# Side-chain swaps in a nanobody designed against a Sphingomonas DUF4019 protein

The target was a DUF4019 domain-containing protein from Sphingomonas sp. Leaf339.

Target sequence (possibly a single domain): MTVRYEVMSLAGVAALLIAGPAAAEPGQYAGALKKMLSETAAGNCPADLMGDRLLAACKEQLPRMRTALVAEGPIKTMTFATAVGQGEERIETYDVTFTKGTTAKWQIGIFQNRKFQVTYSNG

Starting nanobody and initial baseline (numbered sequentially): QVQLVETGGGLVQPGGSLRLSCAASGFGVFILRMGWARQVPGKGLEWVSYIGLLGGAYYQDSVKGRFTISRDNAKSTVYLQMNSLKPEDTAVYYCATRYLDLSTGKLYTSWGQGTQVTVSS

Predicted complex (target, then binder):
Amino acid sequence: MTVRYEVMSLAGVAALLIAGPAAAEPGQYAGALKKMLSETAAGNCPADLMGDRLLAACKEQLPRMRTALVAEGPIKTMTFATAVGQGEERIETYDVTFTKGTTAKWQIGIFQNRKFQVTYSNG
Amino acid sequence: QVQLVETGGGLVQPGGSLRLSCAASGFGVFILRMGWARQVPGKGLEWVSYIGLLGGAYYQDSVKGRFTISRDNAKSTVYLQMNSLKPEDTAVYYCATRYLDLSTGKLYTSWGQGTQVTVSS
């Protein structure tokens, strides 16, 4: 059984959207994520970035997180992958590559009351 | 997946009170927003109230001052205290949640099966 599709090309729409400020950063949270990971590797949970519940979770897991992050080495690259949600419910995903060669996906978002309520990794 | 269990519905006289509860459960989820919608007989589904992670609440105009929403984040439970009930409040009340699935990184909405509230003499 043959199914025929009529597909409007998204390339035309995407090209119009890209034709604006082409250098505009698609992700908004890369700097905060980088700081969170760097501070955690240094043994600190940055209270100015983390909502109360996230901060408590960071402090509880800090020795384990620090050991794991130090073993990976500094961040080599951090590349915006995707986002879901809007406004205060926006969550961004980054591909983070460390100097020792591993890559992990990290999520950061739910920016409410000037702080992030969610940061985590699925590996 | 988030599963929702609603309790607290029933039959009450006009002017009475009921307290609805809804407990959310599931592995690997982060609950963002919880709330209540209702299906009034002969009408469509309408939002009644919802509450965000940090406690910001919405109420439809017809229930402001009579209904109070609250949540207990440690128990993943939302409550709706319904006072000064009117026959017009008769409906099936559905719990709903907006949540992040940590394994997929995606946002979802789950709905309960509903609990009947009847306000009648």

All structures and binding effects described here were computed, and none was measured.

## Variant 1

Leu32Arg/Arg98Asn was predicted to be strongly deleterious. In the baseline, Leu32 of CDR1 rested against target Ile110, and Arg98 of CDR3 grazed target Glu89. The variant could not be placed reliably, perhaps because a charged group suited the nonpolar Ile110 poorly.

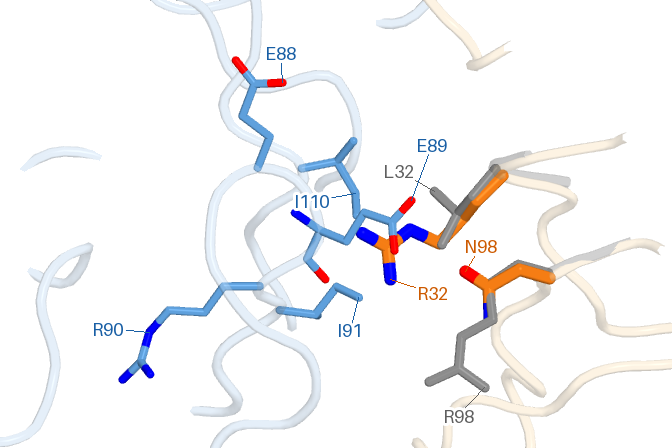
Leu32Arg/Arg98Asn overlaid near target Glu89 and Ile110, with old side chains gray, new ones orange and target residues blue. These views use one predicted model apiece and draw its polar contacts as dashes; the text counts only contacts that most of the models share.

## Variant 2

The calculation heavily disfavored Asp101Thr/Leu107Asp. Within CDR3, Asp101 had only brushed target Tyr120, whereas Leu107 had covered Val84 and Ile91 on the target's strands. No dependable binding mode emerged. Burying a carboxylate against those aliphatic side chains would probably be costly.

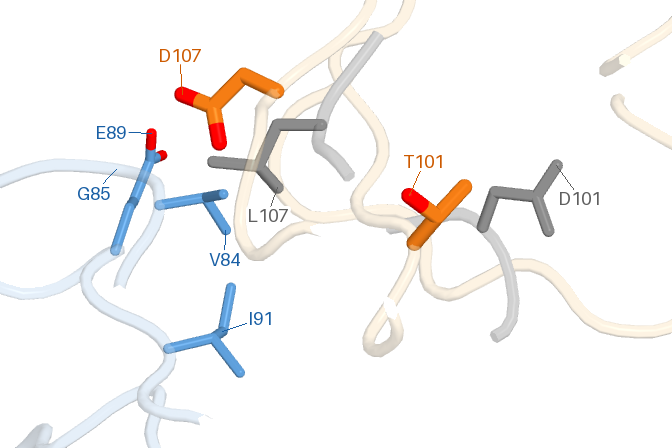
Asp101Thr/Leu107Asp overlaid near target Val84 and Ile91.

## Variant 3

Phe30Leu/Ser103Pro/Leu107Gly was predicted to destabilize the complex severely. Phe30 of CDR1 had leaned on target Val118, and Ser103 of CDR3 had skimmed target Asn122. The variant's position was uncertain. Glycine removed the side chain covering target Val84 and Ile91, and proline may have distorted the loop.

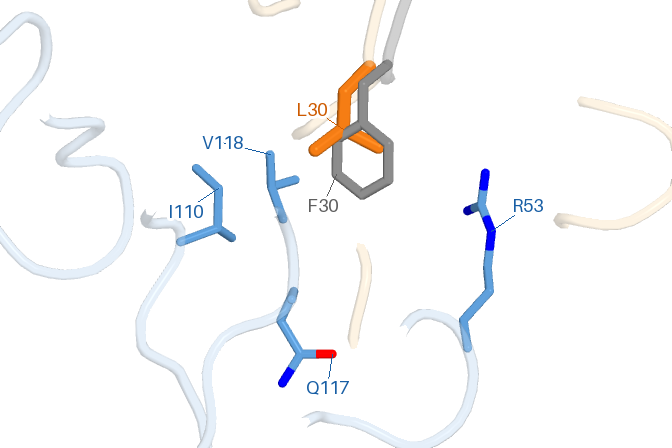
Phe30Leu overlaid near target Arg53 and Val118.

## Variant 4

Leu54Thr/Gly105Arg was predicted to be highly damaging. Leu54 of CDR2 had lain against target Gln112, while Gly105 of CDR3 had made marginal contact with target Val84 and Tyr120. No convincing arrangement was found. Threonine may have been too short, or arginine too bulky.

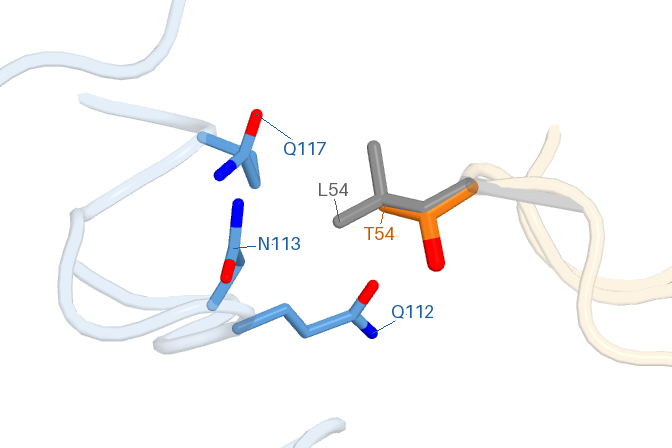
Leu54Thr overlaid near target Gln112 and Gln117.

## Variant 5

Phe30Leu/Arg33Ser was also strongly disfavored by the calculation. Besides replacing the ring beside target Val118, it removed the salt bridge between Arg33 of CDR1 and target Glu89. The complex was left poorly defined, plausibly because the short, uncharged serine could not replace that ion pair.

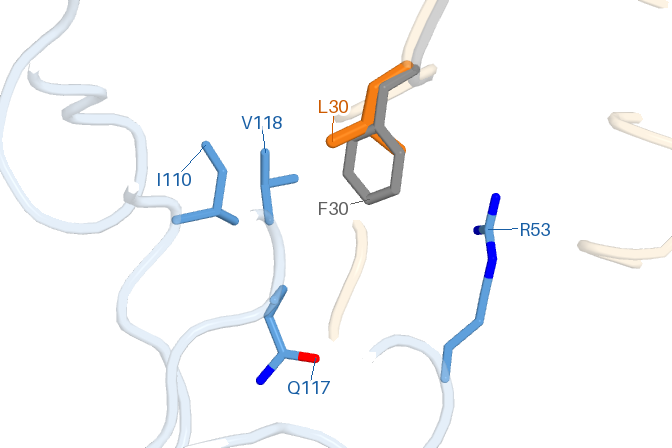
Phe30Leu overlaid near target Ile110 and Val118.

## Variant 6

For Leu100Ile/Leu102Gly/Gly105Ala, the predicted effect was severely deleterious. In CDR3, Leu100 had contacted target Ile91 and Tyr120. Leu102 had also rested on Tyr120, with backbone hydrogen bonds to it and to target Asn122. The variant had no reliable placement, and glycine at 102 may have both uncovered the tyrosine and loosened the loop.

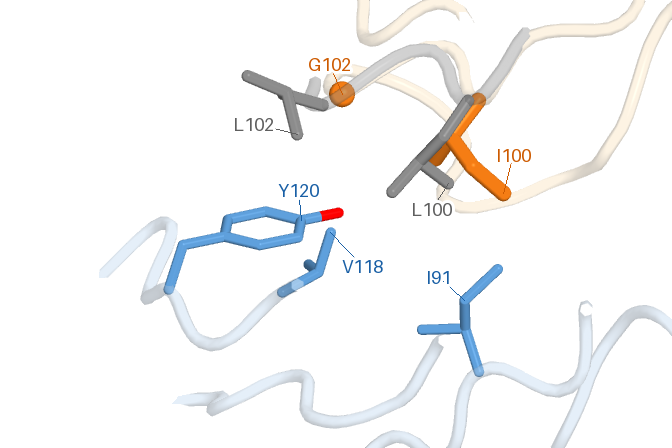
Leu100Ile/Leu102Gly overlaid near target Ile91, Val118 and Tyr120.

## Variant 7

Leu102Phe/Ser103Glu/Thr109Asn was predicted to be advantageous and became the baseline. The binder moved somewhat, and Phe102 retained the packing against target Tyr120 and the backbone hydrogen bond to target Asn122, although the bond to Tyr120 was lost. Glu103, like the serine, only grazed Asn122, and position 109 of CDR3 made no lasting contact in either form. Aromatic packing may have helped, but no swap was tested alone.

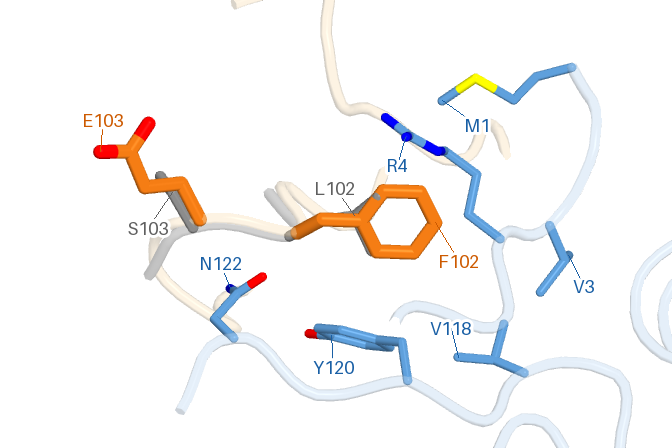
Leu102Phe/Ser103Glu beside target Tyr120 and Asn122.

## Variant 8

Leu32His/Asp101Arg/Glu103Ser was predicted to be very damaging. Leu32 had been lying against target Glu89 and Ile110, while Asp101 and Glu103 had only slight contact with target Tyr120 and Asn122, respectively. No credible complex resulted. The more polar histidine may have suited Ile110 poorly, though the charge changes in CDR3 could also have mattered.

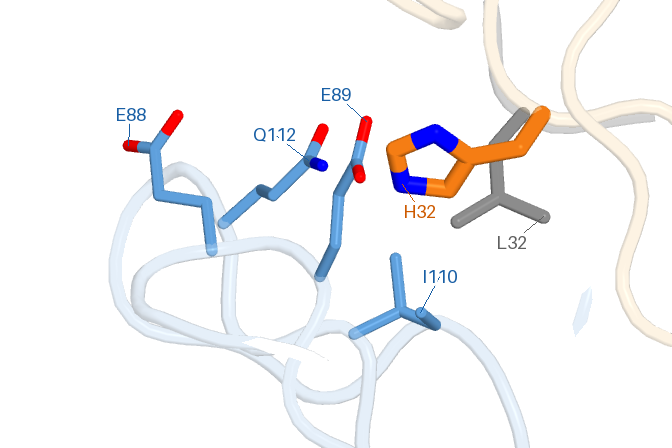
Leu32His overlaid near target Glu89 and Ile110.

## Variant 9

The calculation favored Gly56Asn/Gly105Thr, and both swaps were carried forward. Gly105 had scarcely reached target Val84 and Tyr120. In a slightly altered orientation, Thr105 sat against target Gln107 and hydrogen-bonded to Tyr120, a role suited to a compact side chain with both methyl and hydroxyl groups. Position 56 of CDR2 had no persistent contact before or after, making threonine the likelier source of the gain.

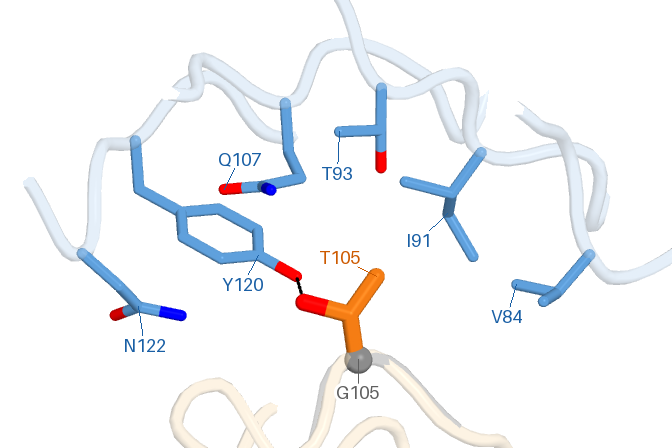
Gly105Thr beside target Gln107 and Tyr120, with the old binder overlaid on the new pose.

## Variant 10

Leu54Gly/Phe102Val was predicted to be deleterious, and the baseline was retained. The binder shifted, and the packing of Leu54 against target Gln112 dwindled to a light touch with glycine. Val102 preserved the contact with target Tyr120 and the backbone hydrogen bond to target Asn122. Both side chains were smaller, so reduced burial was a plausible cause.

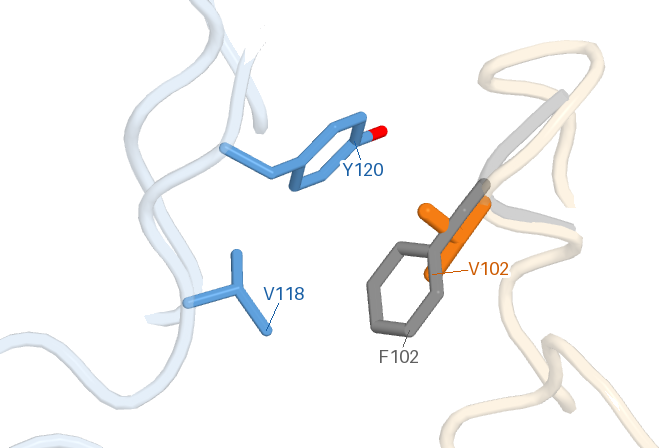
Phe102Val beside target Val118 and Tyr120.

## Variant 11

Leu54Ser/Leu100Phe/Thr105Asp was predicted to destabilize the complex greatly. Leu54 had met target Gln112, Leu100 had nestled among target Ile91, Val118 and Tyr120, and Thr105 had engaged target Gln107 and Tyr120. The variant's binding mode was unresolved. Serine offered less surface, phenylalanine may have crowded its site, and aspartate put a charge where a neutral hydroxyl had served.

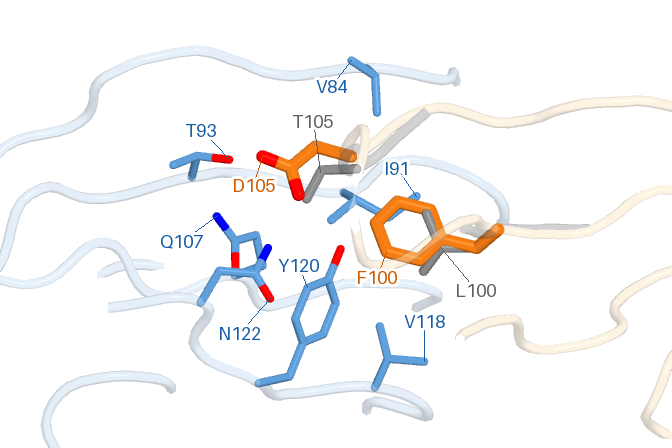
Leu100Phe/Thr105Asp overlaid near target Ile91, Gln107 and Tyr120.

## Variant 12

Arg98Tyr/Phe102Leu was sharply disfavored by the calculation. In this baseline, Arg98 formed a salt bridge with target Glu89, and Phe102 engaged target Tyr120 and Asn122. The variant could not be positioned with confidence. Since leucine at 102 had made similar contacts in the starting design, the lost charge at 98 seemed the likelier cause.

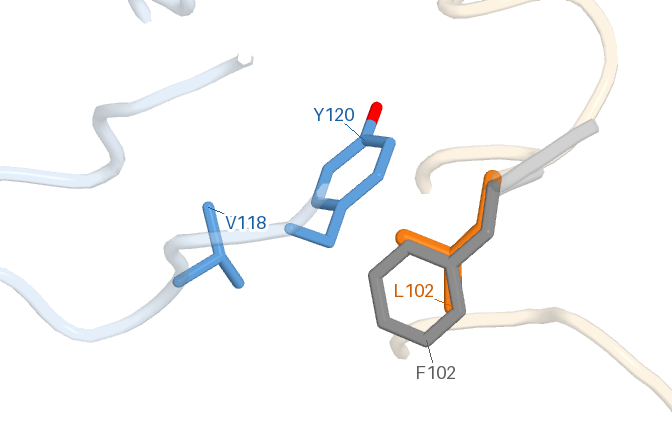
Phe102Leu overlaid near target Val118 and Tyr120.

## Variant 13

Arg33Ser/Leu107Phe was predicted to be strongly deleterious. The binder was displaced somewhat, and Ser33 made no lasting contact where arginine had paired with target Glu89. Phe107 lay against target Val84, Gly85 and Glu89 instead of leucine's partner, Ile91. This new packing apparently did not compensate for the lost interactions.

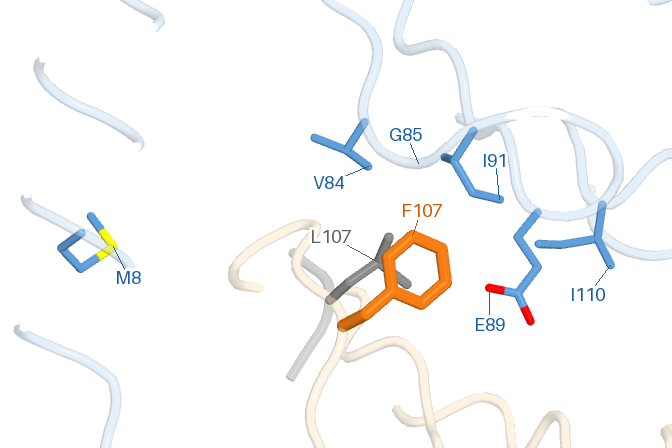
Leu107Phe beside target Val84, Gly85, Glu89 and Ile91.

## Variant 14

The prediction for Phe30Tyr/Leu107Asp was again severely damaging. Phe30 and Leu107 had contacted target Val118 and Ile91, respectively, and the variant yielded no trustworthy arrangement. Both swaps brought polar groups to nonpolar partners, and aspartate may also have been repelled by nearby target Glu89.

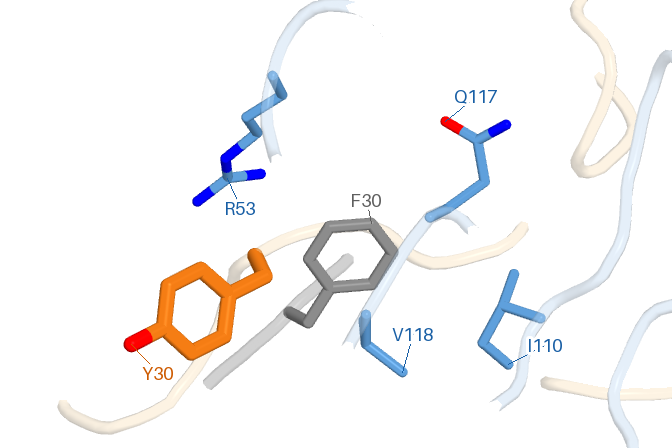
Phe30Tyr overlaid near target Arg53 and Val118.

## Variant 15

Glu103Asn/Leu107Trp was predicted to be neutral and was not adopted. Asn103 still only brushed target Asn122. Trp107 kept leucine's contact with target Ile91, added target Glu89 and Ile110, and hydrogen-bonded to the Glu89 backbone, as an indole NH can.

As the binder resettled, its Asn73 gained a backbone hydrogen bond to target Arg53 and its Thr105 reached target Ile91, but its Leu54 left target Gln112. These gains and losses may have cancelled.

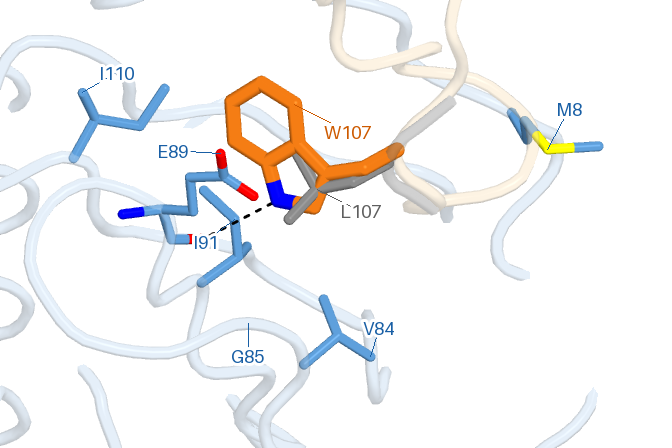
Leu107Trp beside target Glu89, Ile91 and Ile110.

## Variant 16

Thr105Leu/Leu107Ile was predicted to destabilize the complex markedly, and the binder adopted a different binding mode. Leu105 still met target Gln107 but, lacking a hydroxyl, lost the hydrogen bond to target Tyr120. Ile107 gave up target Ile91 and only skimmed target Gly85 and Glu89. Hydrophobicity alone thus appeared insufficient for this pair of positions.

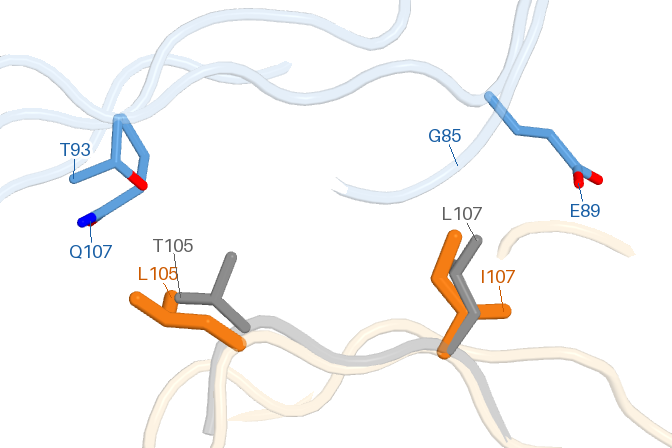
Thr105Leu/Leu107Ile beside target Gly85, Glu89 and Gln107, with the old binder overlaid on the new pose.

## Variant 17

The calculation strongly disfavored Arg33Asn/Leu107Val, and no well-defined complex was obtained. Asparagine could not reproduce the salt bridge from Arg33 to target Glu89, and valine may have been too short to reach target Ile91 as Leu107 had.

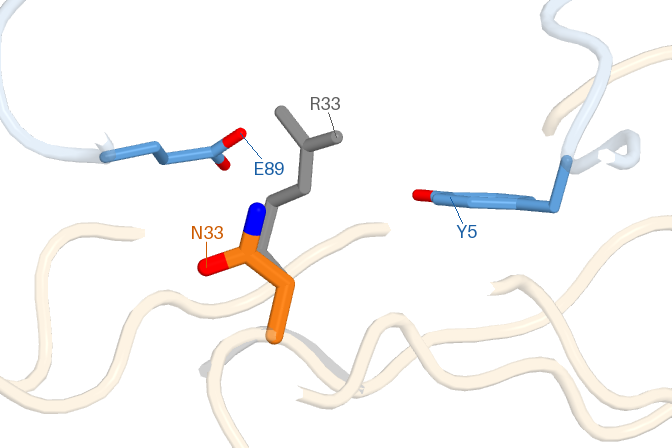
Arg33Asn overlaid near target Tyr5 and Glu89.

## Variant 18

Phe30Leu/Gly52Thr was predicted to be beneficial and became the baseline. With a modest movement of the binder, residue 30 exchanged target Val118 for helical target Arg53, whose long aliphatic stem can accommodate a leucine. Position 52 of CDR2 made no sustained contact in either form, though threonine may have stiffened the loop.

Neither swap could be credited alone. The result suggested that the losses in variants 3 and 5, which also carried Phe30Leu, arose from the accompanying swaps or the earlier background.

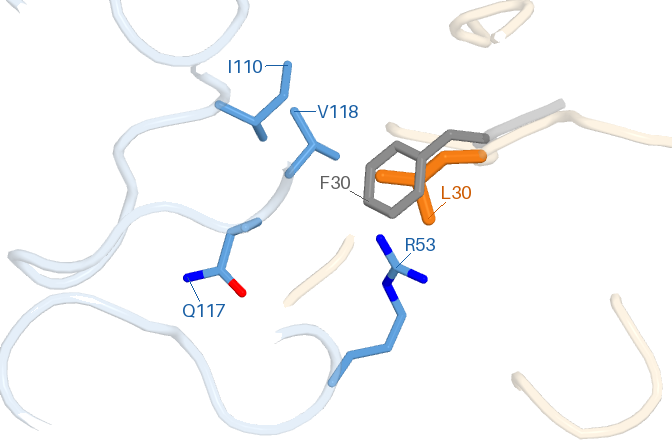
Phe30Leu beside target Arg53 and Val118.

## Final design and target preferences

The best design overall was variant 18, carrying Phe30Leu/Gly52Thr/Gly56Asn/Leu102Phe/Ser103Glu/Gly105Thr/Thr109Asn. The calculation favored it strongly over the starting nanobody, although confidence in its interface was only moderate.

Final sequence: QVQLVETGGGLVQPGGSLRLSCAASGFGVLILRMGWARQVPGKGLEWVSYITLLGNAYYQDSVKGRFTISRDNAKSTVYLQMNSLKPEDTAVYYCATRYLDFETTKLYNSWGQGTQVTVSS

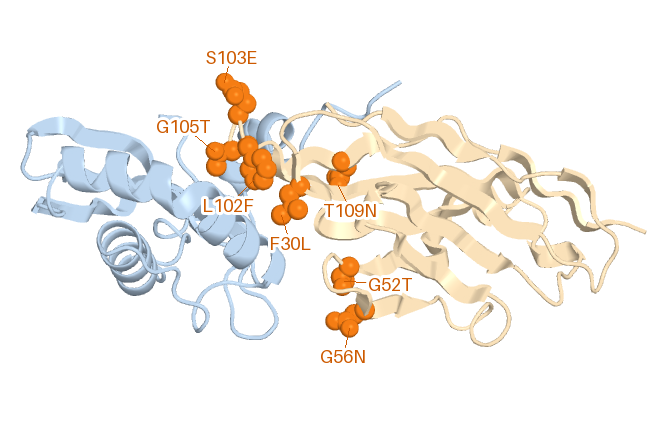
The whole final complex, with the target pale blue, the binder pale orange and side chains that differ from the start as orange spheres.

The predictions favored a CDR3 that covered the target's strands with nonpolar side chains: Leu100 on target Ile91 and Val118, Leu107 on Ile91, and Phe102 on target Tyr120, with a backbone hydrogen bond to target Asn122. Tryptophan was tolerated at 107 alongside Glu103Asn. Position 105 was best served by the small, neutral threonine, which met target Gln107 and hydrogen-bonded to Tyr120.

Positive charge was favored opposite target Glu89, supplied by binder Arg33 and Arg98. Binder leucines at 30, 32, 53 and 54 completed the interface against target Arg53, Ile110, Gln117 and Gln112, respectively.

The predictions argued against removing either arginine, shrinking residue 54 or 102, placing polar groups at 32, or using acidic, small or β-branched residues at 107. Because every variant combined swaps, these single-position preferences remained inferences.